# Side-chain requirements of a minibinder against a Rubrobacter PTS subunit IIB

The target was subunit IIB of a mannose/fructose/N-acetylgalactosamine transporter of the Rubrobacter phosphotransferase system (PTS), or possibly one domain of that subunit. The binding site combined a largely hydrophobic helix with a neighbouring, more polar stretch of loop and helix.

Target sequence: MPVRHVRIDERLIHGQVTVRWTREVGADLILVANDEVAADEMQKMLLPLSAPSGVKTEIVTVEEAAESLKSGEASRRRTFLIVKRPADVIRLLDSGVQIEEINVGNMSHREGSKQVKRSVSVTPEDVEAFRELDRRGVRMTARMMPEEGFKSFMEYLPGVAG

Starting minibinder, 89 residues: SEEEEEEFDTDAFAERVAEKMEEKLNEYVEKKLKKGGGEWNVERVKKLVRELVKKVKKELKRDPNLFFELVPEVVDRVREEMKEVMKEQ

Folding the sequences together gives this model.
Amino acid sequence: MPVRHVRIDERLIHGQVTVRWTREVGADLILVANDEVAADEMQKMLLPLSAPSGVKTEIVTVEEAAESLKSGEASRRRTFLIVKRPADVIRLLDSGVQIEEINVGNMSHREGSKQVKRSVSVTPEDVEAFRELDRRGVRMTARMMPEEGFKSFMEYLPGVAG
Amino acid sequence: SEEEEEEFDTDAFAERVAEKMEEKLNEYVEKKLKKGGGEWNVERVKKLVRELVKKVKKELKRDPNLFFELVPEVVDRVREEMKEVMKEQ
């Protein structure tokens, strides 16, 4: 079963945004793929507390997420996959996970980043990763909430439309 | 006219999350410190957990989106206190 929704969101699981998207895509599993959080016992234990009730939530490494999405529980569920960075999506693709579409939701400001959309700031490394995803044919939207229109995220990146 | 009338209840969210957070942190602290510490050390860290969770609840009632930023701060404070308690052994 292909993944229902793939979202880049640096805040991972947070409040109303996560609730709205979980409902919109009809997910029964929220899968967070992040190596740092998965290795931190306390964060792994606490972050799922913000998820909607009635939806199973798992925080795992990117490698574990790939295994689950290919042949594990996530392959048999209506999975909402959340990652922090576009490079994480490339890792999943390289591991054989099928991802045709992603939603760029939130990427916080960091040193060396530039804001390209409200709530989305990207580093040069992020831009290269987005260009690679584009070359692989991954469609990219940029919607914080489901009510937003379907504008390609690549339109926000400098020099991409050239 | 939609059947879905679910609204995000910020106060209910903050109360539920704070309660669960304290419960899970207390369980974690008990598990980790019973191997290397006495009962007094466990209660010292659980007192800190209670105070931190009270602050988290207040912040979440203002803005539930702060949870992501608050969790690492709480974790760092609890981890630091657990380390201090173990040094005093």

All structures and outcomes described here were computed, and none was confirmed by experiment.

In the starting model, the binder's first and third helices covered target Met42, Met45, Leu46, Leu47 and Leu49. Around this patch, binder Glu6, Lys32 and Arg79 formed salt bridges with target Arg23, Glu41 and Asp40, respectively. Each variant was built from and compared with the working design, the best design up to that point. All edits were to the binder.

## 1. Met21Trp + Val75Phe

Met21, in the first helix, touched target Leu46, while Val75, in the third, lay against target Met42 and Gln43. The variant was predicted to bind far worse and was discarded. No reliable complex emerged, perhaps because the aromatic rings were too bulky for the space between the helices.

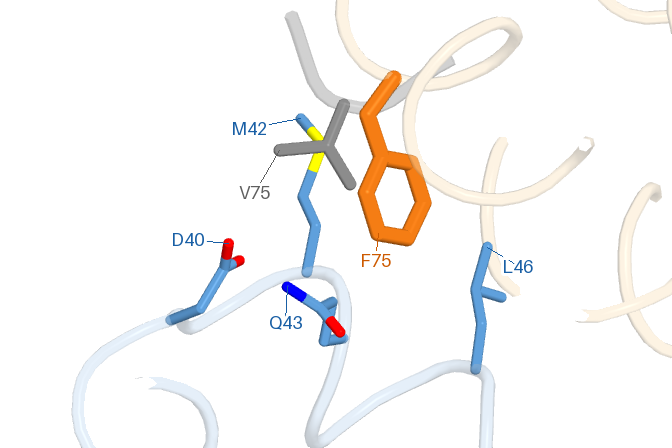
Val75Phe is shown with target Asp40, Met42, Gln43 and Leu46, with the old side chain gray, the new one orange and target residues blue. Only one of the repeated predictions is pictured each time, with dashes for its possible hydrogen bonds; a bond that most other predictions lack is treated as absent in the text.

## 2. Asn65Asp + Phe68Tyr

Loop residue Asn65 grazed target Arg11 and His14, and Phe68, in the third helix, rested against target Glu10, Arg11, Leu12 and Lys84. Predicted affinity rose, and both edits entered the working design.

Asp65 contacted target His14 and hydrogen-bonded to the backbone of target Gln16. Tyr68 formed hydrogen bonds with target Lys84 and the backbone of target Glu10, while binder Glu69 gained a salt bridge to target Arg11. A carboxylate and a hydroxyl probably suited this polar region, although their contributions could not be separated.

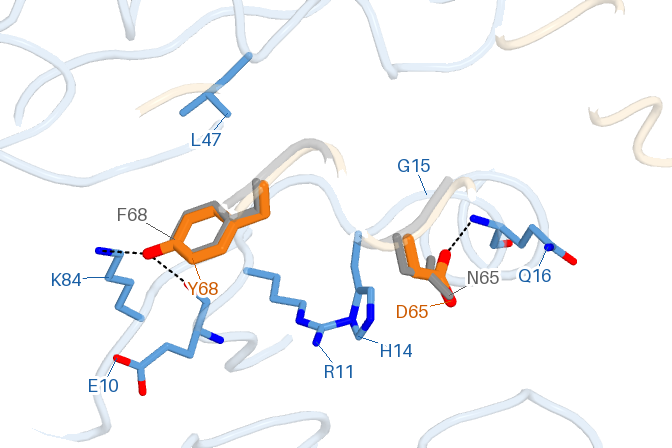
Asn65Asp and Phe68Tyr appear with target Glu10, Arg11, His14, Gln16 and Lys84.

## 3. Phe8Leu + Lys24Ala

Phe8, in the N-terminal loop, touched target Gln16, and Lys24, in the first helix, lay across target Met45 and Leu49. Predicted binding was essentially unchanged, so neither edit was kept. Leu8 only brushed target Gln16, and Ala24 retained contact with target Met45, suggesting that the longer side chains had added little.

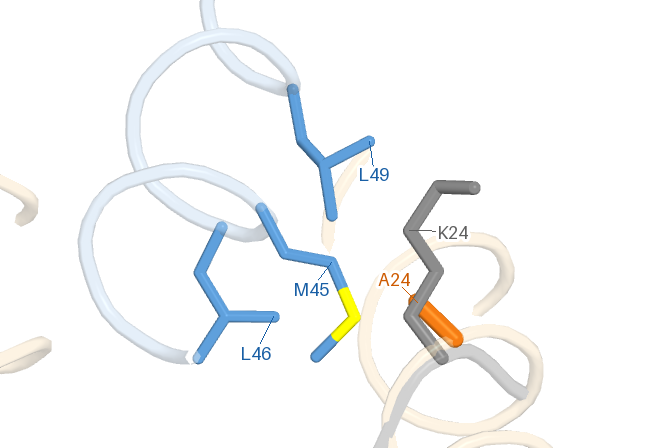
Lys24Ala is shown beside target Met45, Leu46 and Leu49.

## 4. Val78Arg + Arg79Tyr

Both third-helix residues contacted target Met42, and Arg79 also paired with target Asp40. The edits were computed to be strongly unfavorable and were dropped. The binder could not be placed with confidence. A charge beside the methionine, the added bulk or the lost salt bridge could each have contributed.

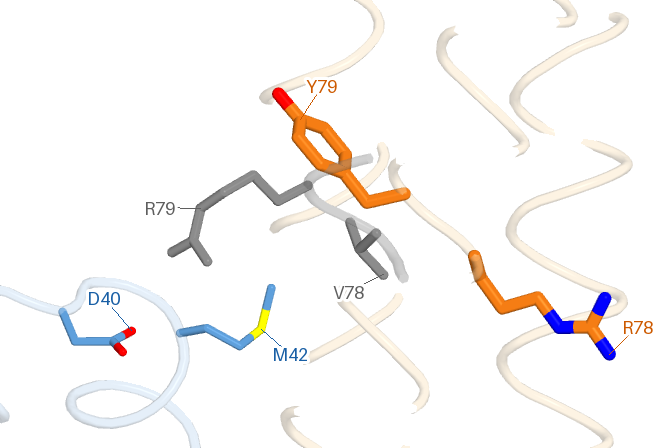
Val78Arg and Arg79Tyr are drawn with target Asp40 and Met42.

## 5. Glu4Tyr + Asp65Glu

Loop residue Glu4 scarcely reached target Arg23, whereas Asp65 engaged target His14 and Gln16. Predicted affinity held level, and the working design stood. The Tyr4 backbone hydrogen-bonded to target Arg20, and Glu65 bonded to target His14 and the backbone of target Gln16. Either acidic side chain apparently fitted at position 65.

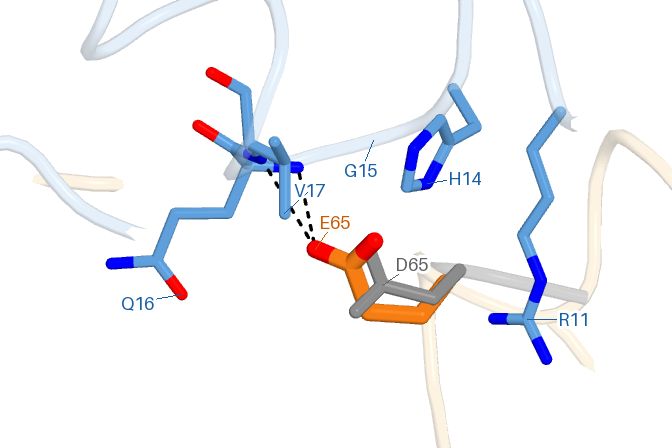
Asp65Glu appears with target Arg11, His14, Gly15, Gln16 and Val17.

## 6. Glu6Gln + Leu25Gly

In the working design, loop residue Glu6 only grazed target Arg20, while Leu25, in the first helix, sat against target Met42, Met45 and Leu46. The pair was predicted to impair binding severely and was rejected. No dependable pose remained. Glycine was the likelier cause, since it removes hydrophobic packing and tends to destabilize helices.

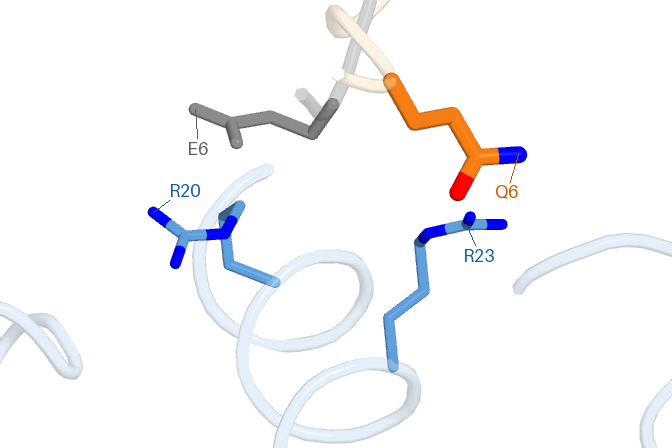
Glu6Gln is overlaid on the earlier design's pose, near target Arg20 and Arg23.

## 7. Glu6Gln + Phe67Trp

The same edit to Glu6, near target Arg20, accompanied replacement of third-helix Phe67, which covered target Leu46, Leu47, Leu49 and Ser50. The combination was expected neither to help nor to hurt, and was not retained. Gln6 brushed target Arg23, and Trp67 hydrogen-bonded to target Ser50 and the backbone of target Leu47. Lost packing against target Leu46 and Leu49 may have offset those bonds. The tolerance of Gln6 here further implicated Gly25 in variant 6.

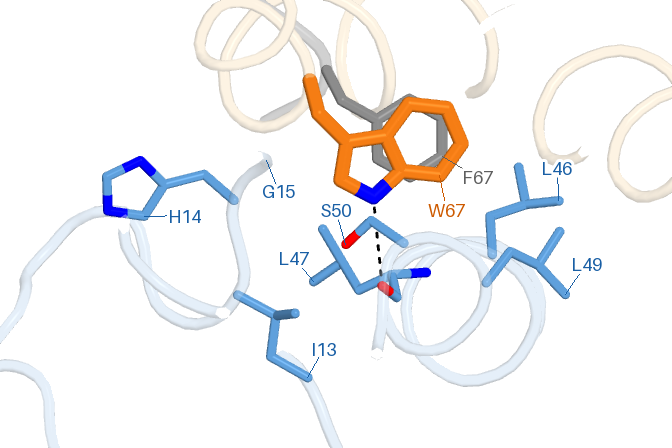
Phe67Trp is shown with target Ile13, His14, Leu46, Leu47, Leu49 and Ser50.

## 8. Glu6Tyr + Arg16Phe + Val75Trp

Glu6 lay near target Arg20, first-helix Arg16 hydrogen-bonded to the backbone of target Leu49, and Val75 touched target Met42 and Gln43. Predicted affinity fell steeply, and the edits were discarded. The binding mode became uncertain. Crowding at position 75 was again plausible, though the other edits could not be excluded.

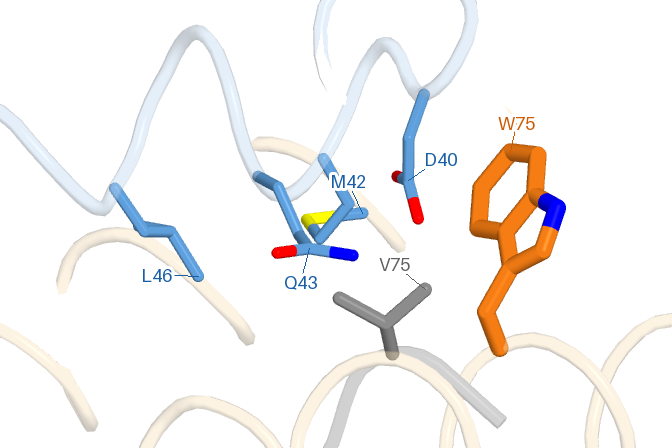
Val75Trp is drawn beside target Asp40, Met42, Gln43 and Leu46.

## 9. Pro64Val + Val75Leu

Loop residue Pro64 made marginal contact with target Gln16, and Val75 met target Met42 and Gln43. This variant was predicted to bind worse and was set aside. Val64 had no stable contact. Leu75 additionally reached target Leu46, but binder Val71 lost target Gln43, and binder Tyr28 lost its hydrogen bond to target Glu41. Leucine may have shifted the helices, or removing proline may have loosened the loop.

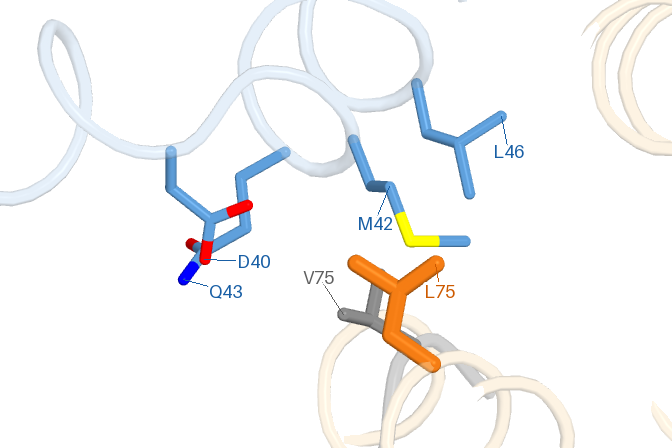
Val75Leu appears with target Asp40, Met42, Gln43 and Leu46.

## 10. Met21Ile + Val71Gln + Arg79His

Met21 touched target Leu46, third-helix Val71 contacted target Gln43, Leu46 and Leu47, and Arg79 engaged target Asp40 and Met42. Together the edits were expected to hurt greatly, and none was kept. No convincing complex formed in the prediction. Placing a polar amide against the target's leucines was one likely cost.

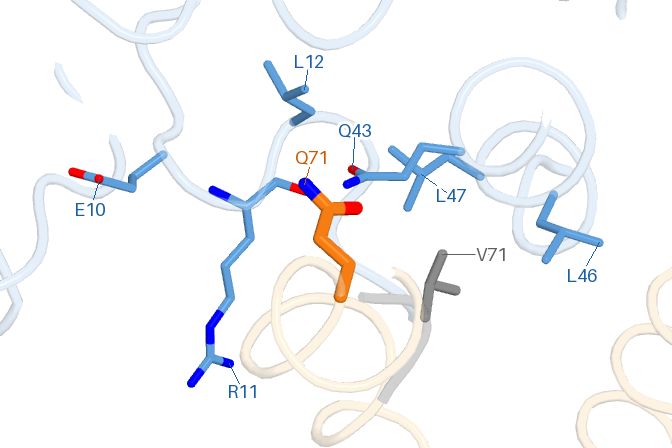
Val71Gln is overlaid on the earlier design's pose, with target Gln43, Leu46 and Leu47.

## 11. Met21Glu + Pro64Ser + Val75Ile

Met21 rested on target Leu46, Pro64 skirted target Gln16, and Val75 adjoined target Met42 and Gln43. A large fall in predicted affinity left the working design unchanged. The pose was unresolved, possibly because Glu21 brought a charge into the hydrophobic patch, although the other edited positions were also those altered in variant 9.

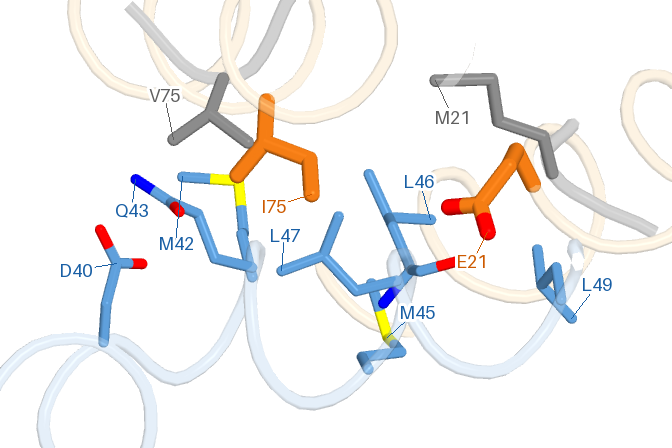
Met21Glu and Val75Ile are overlaid on the earlier design's pose, beside target Met42, Gln43, Met45 and Leu46.

## 12. Glu5Asn + Lys58Arg

Neither Glu5, in the N-terminal loop, nor Lys58, in the second helix, consistently touched the target. The edits were computed to be roughly neutral and were not carried forward. The new residues also lacked stable contacts, consistent with positions outside the interface.

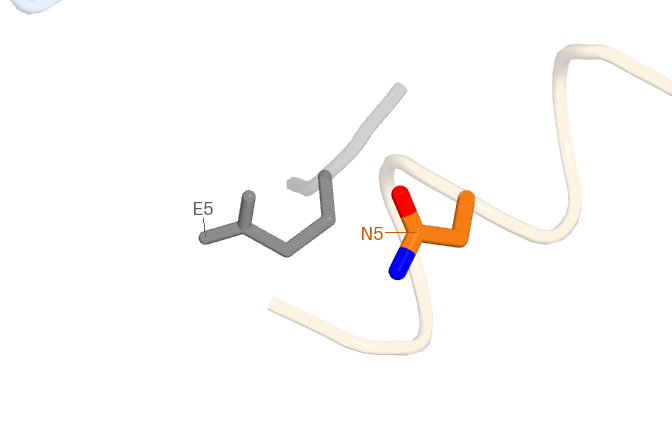
Glu5Asn is shown with the old binder overlaid on the new pose and no target residue near enough to draw.

## 13. Tyr28Ala + Lys32Arg + Phe67Tyr

In the first helix, Tyr28 covered target Glu41, Met42 and Met45 and hydrogen-bonded to that glutamate, which also paired with binder Lys32. Phe67 lay on target Leu46, Leu47, Leu49 and Ser50. The variant was predicted to bind much worse and was dropped. Without a trustworthy pose the cause remained open, but losing the broad packing of Tyr28 was a reasonable suspect.

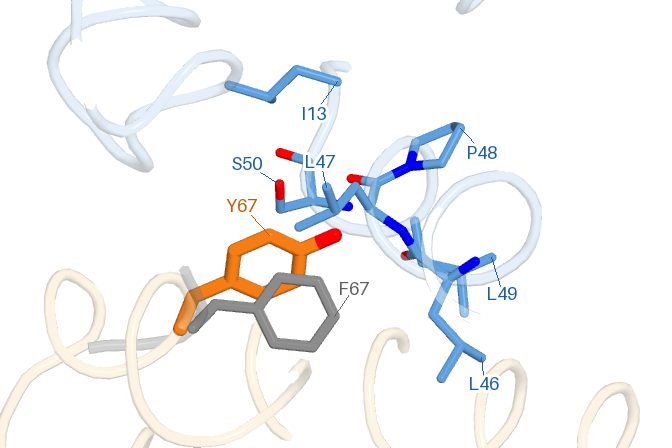
Phe67Tyr is overlaid on the earlier design's pose, with target Ile13 and Leu46 through Ser50.

## 14. Glu4Arg + Glu6His + Phe8Tyr

Glu4 and Glu6 lightly touched target Arg23 and Arg20, respectively, and Phe8 contacted target Gln16. Predicted affinity hardly moved, and the working design was retained. None of the replacements held a steady contact, which suggested that the N-terminal loop contributed little.

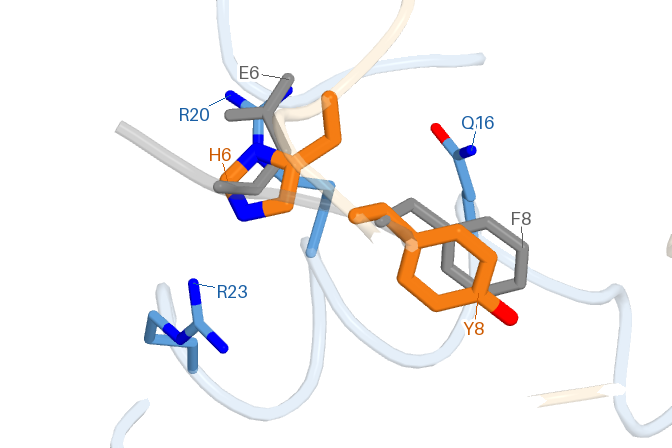
Glu6His and Phe8Tyr appear with target Gln16, Arg20 and Arg23, with the old binder overlaid on the new pose.

## 15. Phe8His + Glu69Trp + Arg79Ala

Phe8 touched target Gln16, while third-helix Glu69 and Arg79 formed salt bridges with target Arg11 and Asp40, respectively. Binding was predicted to stay about the same, and the edits were not adopted. His8 still met target Gln16, Trp69 leaned on target Arg11, and Ala79 just reached target Met42. Both salt bridges thus seemed dispensable, making the loss of Arg79 alone an unlikely explanation for variants 4 and 10.

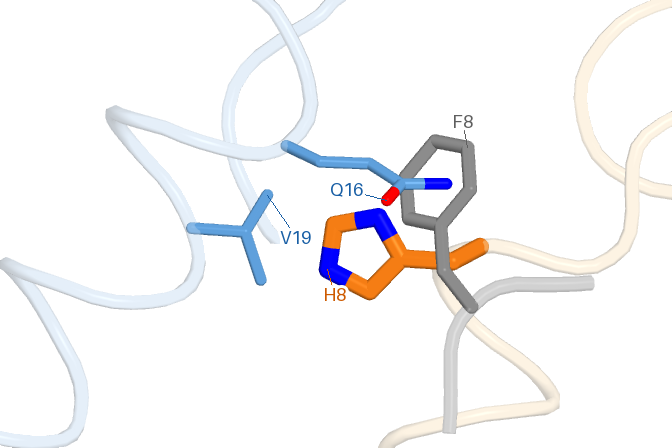
Phe8His is drawn with target Gln16 and Val19.

## 16. Ala18Gly + Phe67His + Pro72Gln

First-helix Ala18 had no stable target contact. In the third helix, Phe67 covered target Leu46, Leu47, Leu49 and Ser50, and Pro72 grazed target Gln43. The edits were predicted to improve binding, and all three entered the working design.

His67 hydrogen-bonded to target Ser50 and the backbones of target Ile13 and Leu46, and Gln72 bonded to target Gln43. Gly18 remained without steady contact, while binder Asp65 gained a hydrogen bond to the backbone of target Val17. The compact imidazole may have bridged the target's loop and helix in a way tryptophan did not, and replacing proline may have eased the binder's helix. No variant isolated these effects.

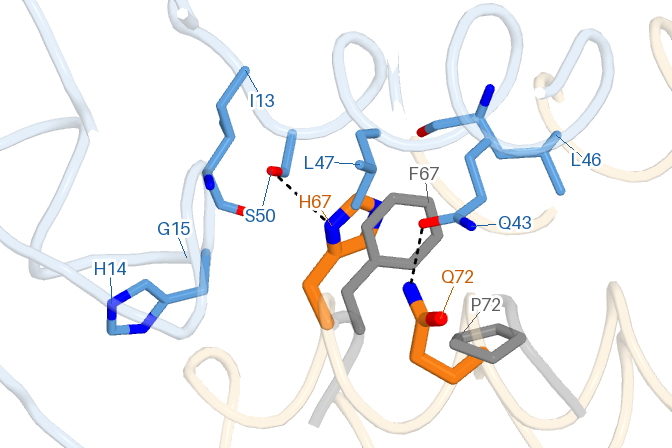
Phe67His and Pro72Gln appear with target Ile13, His14, Gln43, Leu46, Leu47 and Ser50.

## The final design and the target's preferences

Variant 16 was the best design overall and was predicted to bind far better than the start. It carried Ala18Gly + Asn65Asp + Phe67His + Phe68Tyr + Pro72Gln.

Final sequence: SEEEEEEFDTDAFAERVGEKMEEKLNEYVEKKLKKGGGEWNVERVKKLVRELVKKVKKELKRDPDLHYELVQEVVDRVREEMKEVMKEQ

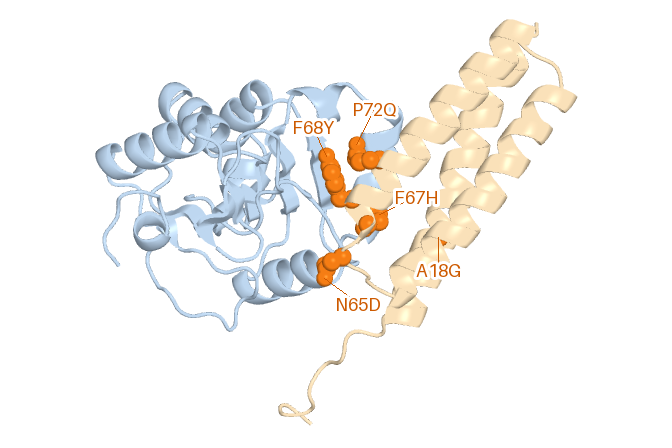
The final complex is shown with the target pale blue, the binder pale orange and side chains that differ from the start as orange spheres.

The predictions favored a closely fitted hydrophobic centre, with binder Met21, Leu25, Tyr28, Val71, Val75 and Val78 covering target Met42, Met45, Leu46 and Leu47. Every variant that altered one of these binder residues lost predicted affinity, although each also carried other edits. The results argued against charged or polar replacements in this centre, truncation at positions 25 and 28, and side chains larger than valine at 75.

Beside that centre, the predictions favored hydrogen-bonding groups, several directed at the target's backbone: an acid at binder position 65, histidine at 67, tyrosine at 68 and glutamine at 72. The binder's N-terminal loop, Lys24, Glu69 and Arg79 appeared tolerant of change but offered no gain. The preferred binder therefore preserved its hydrophobic fit and added polar contacts in and just before its third helix.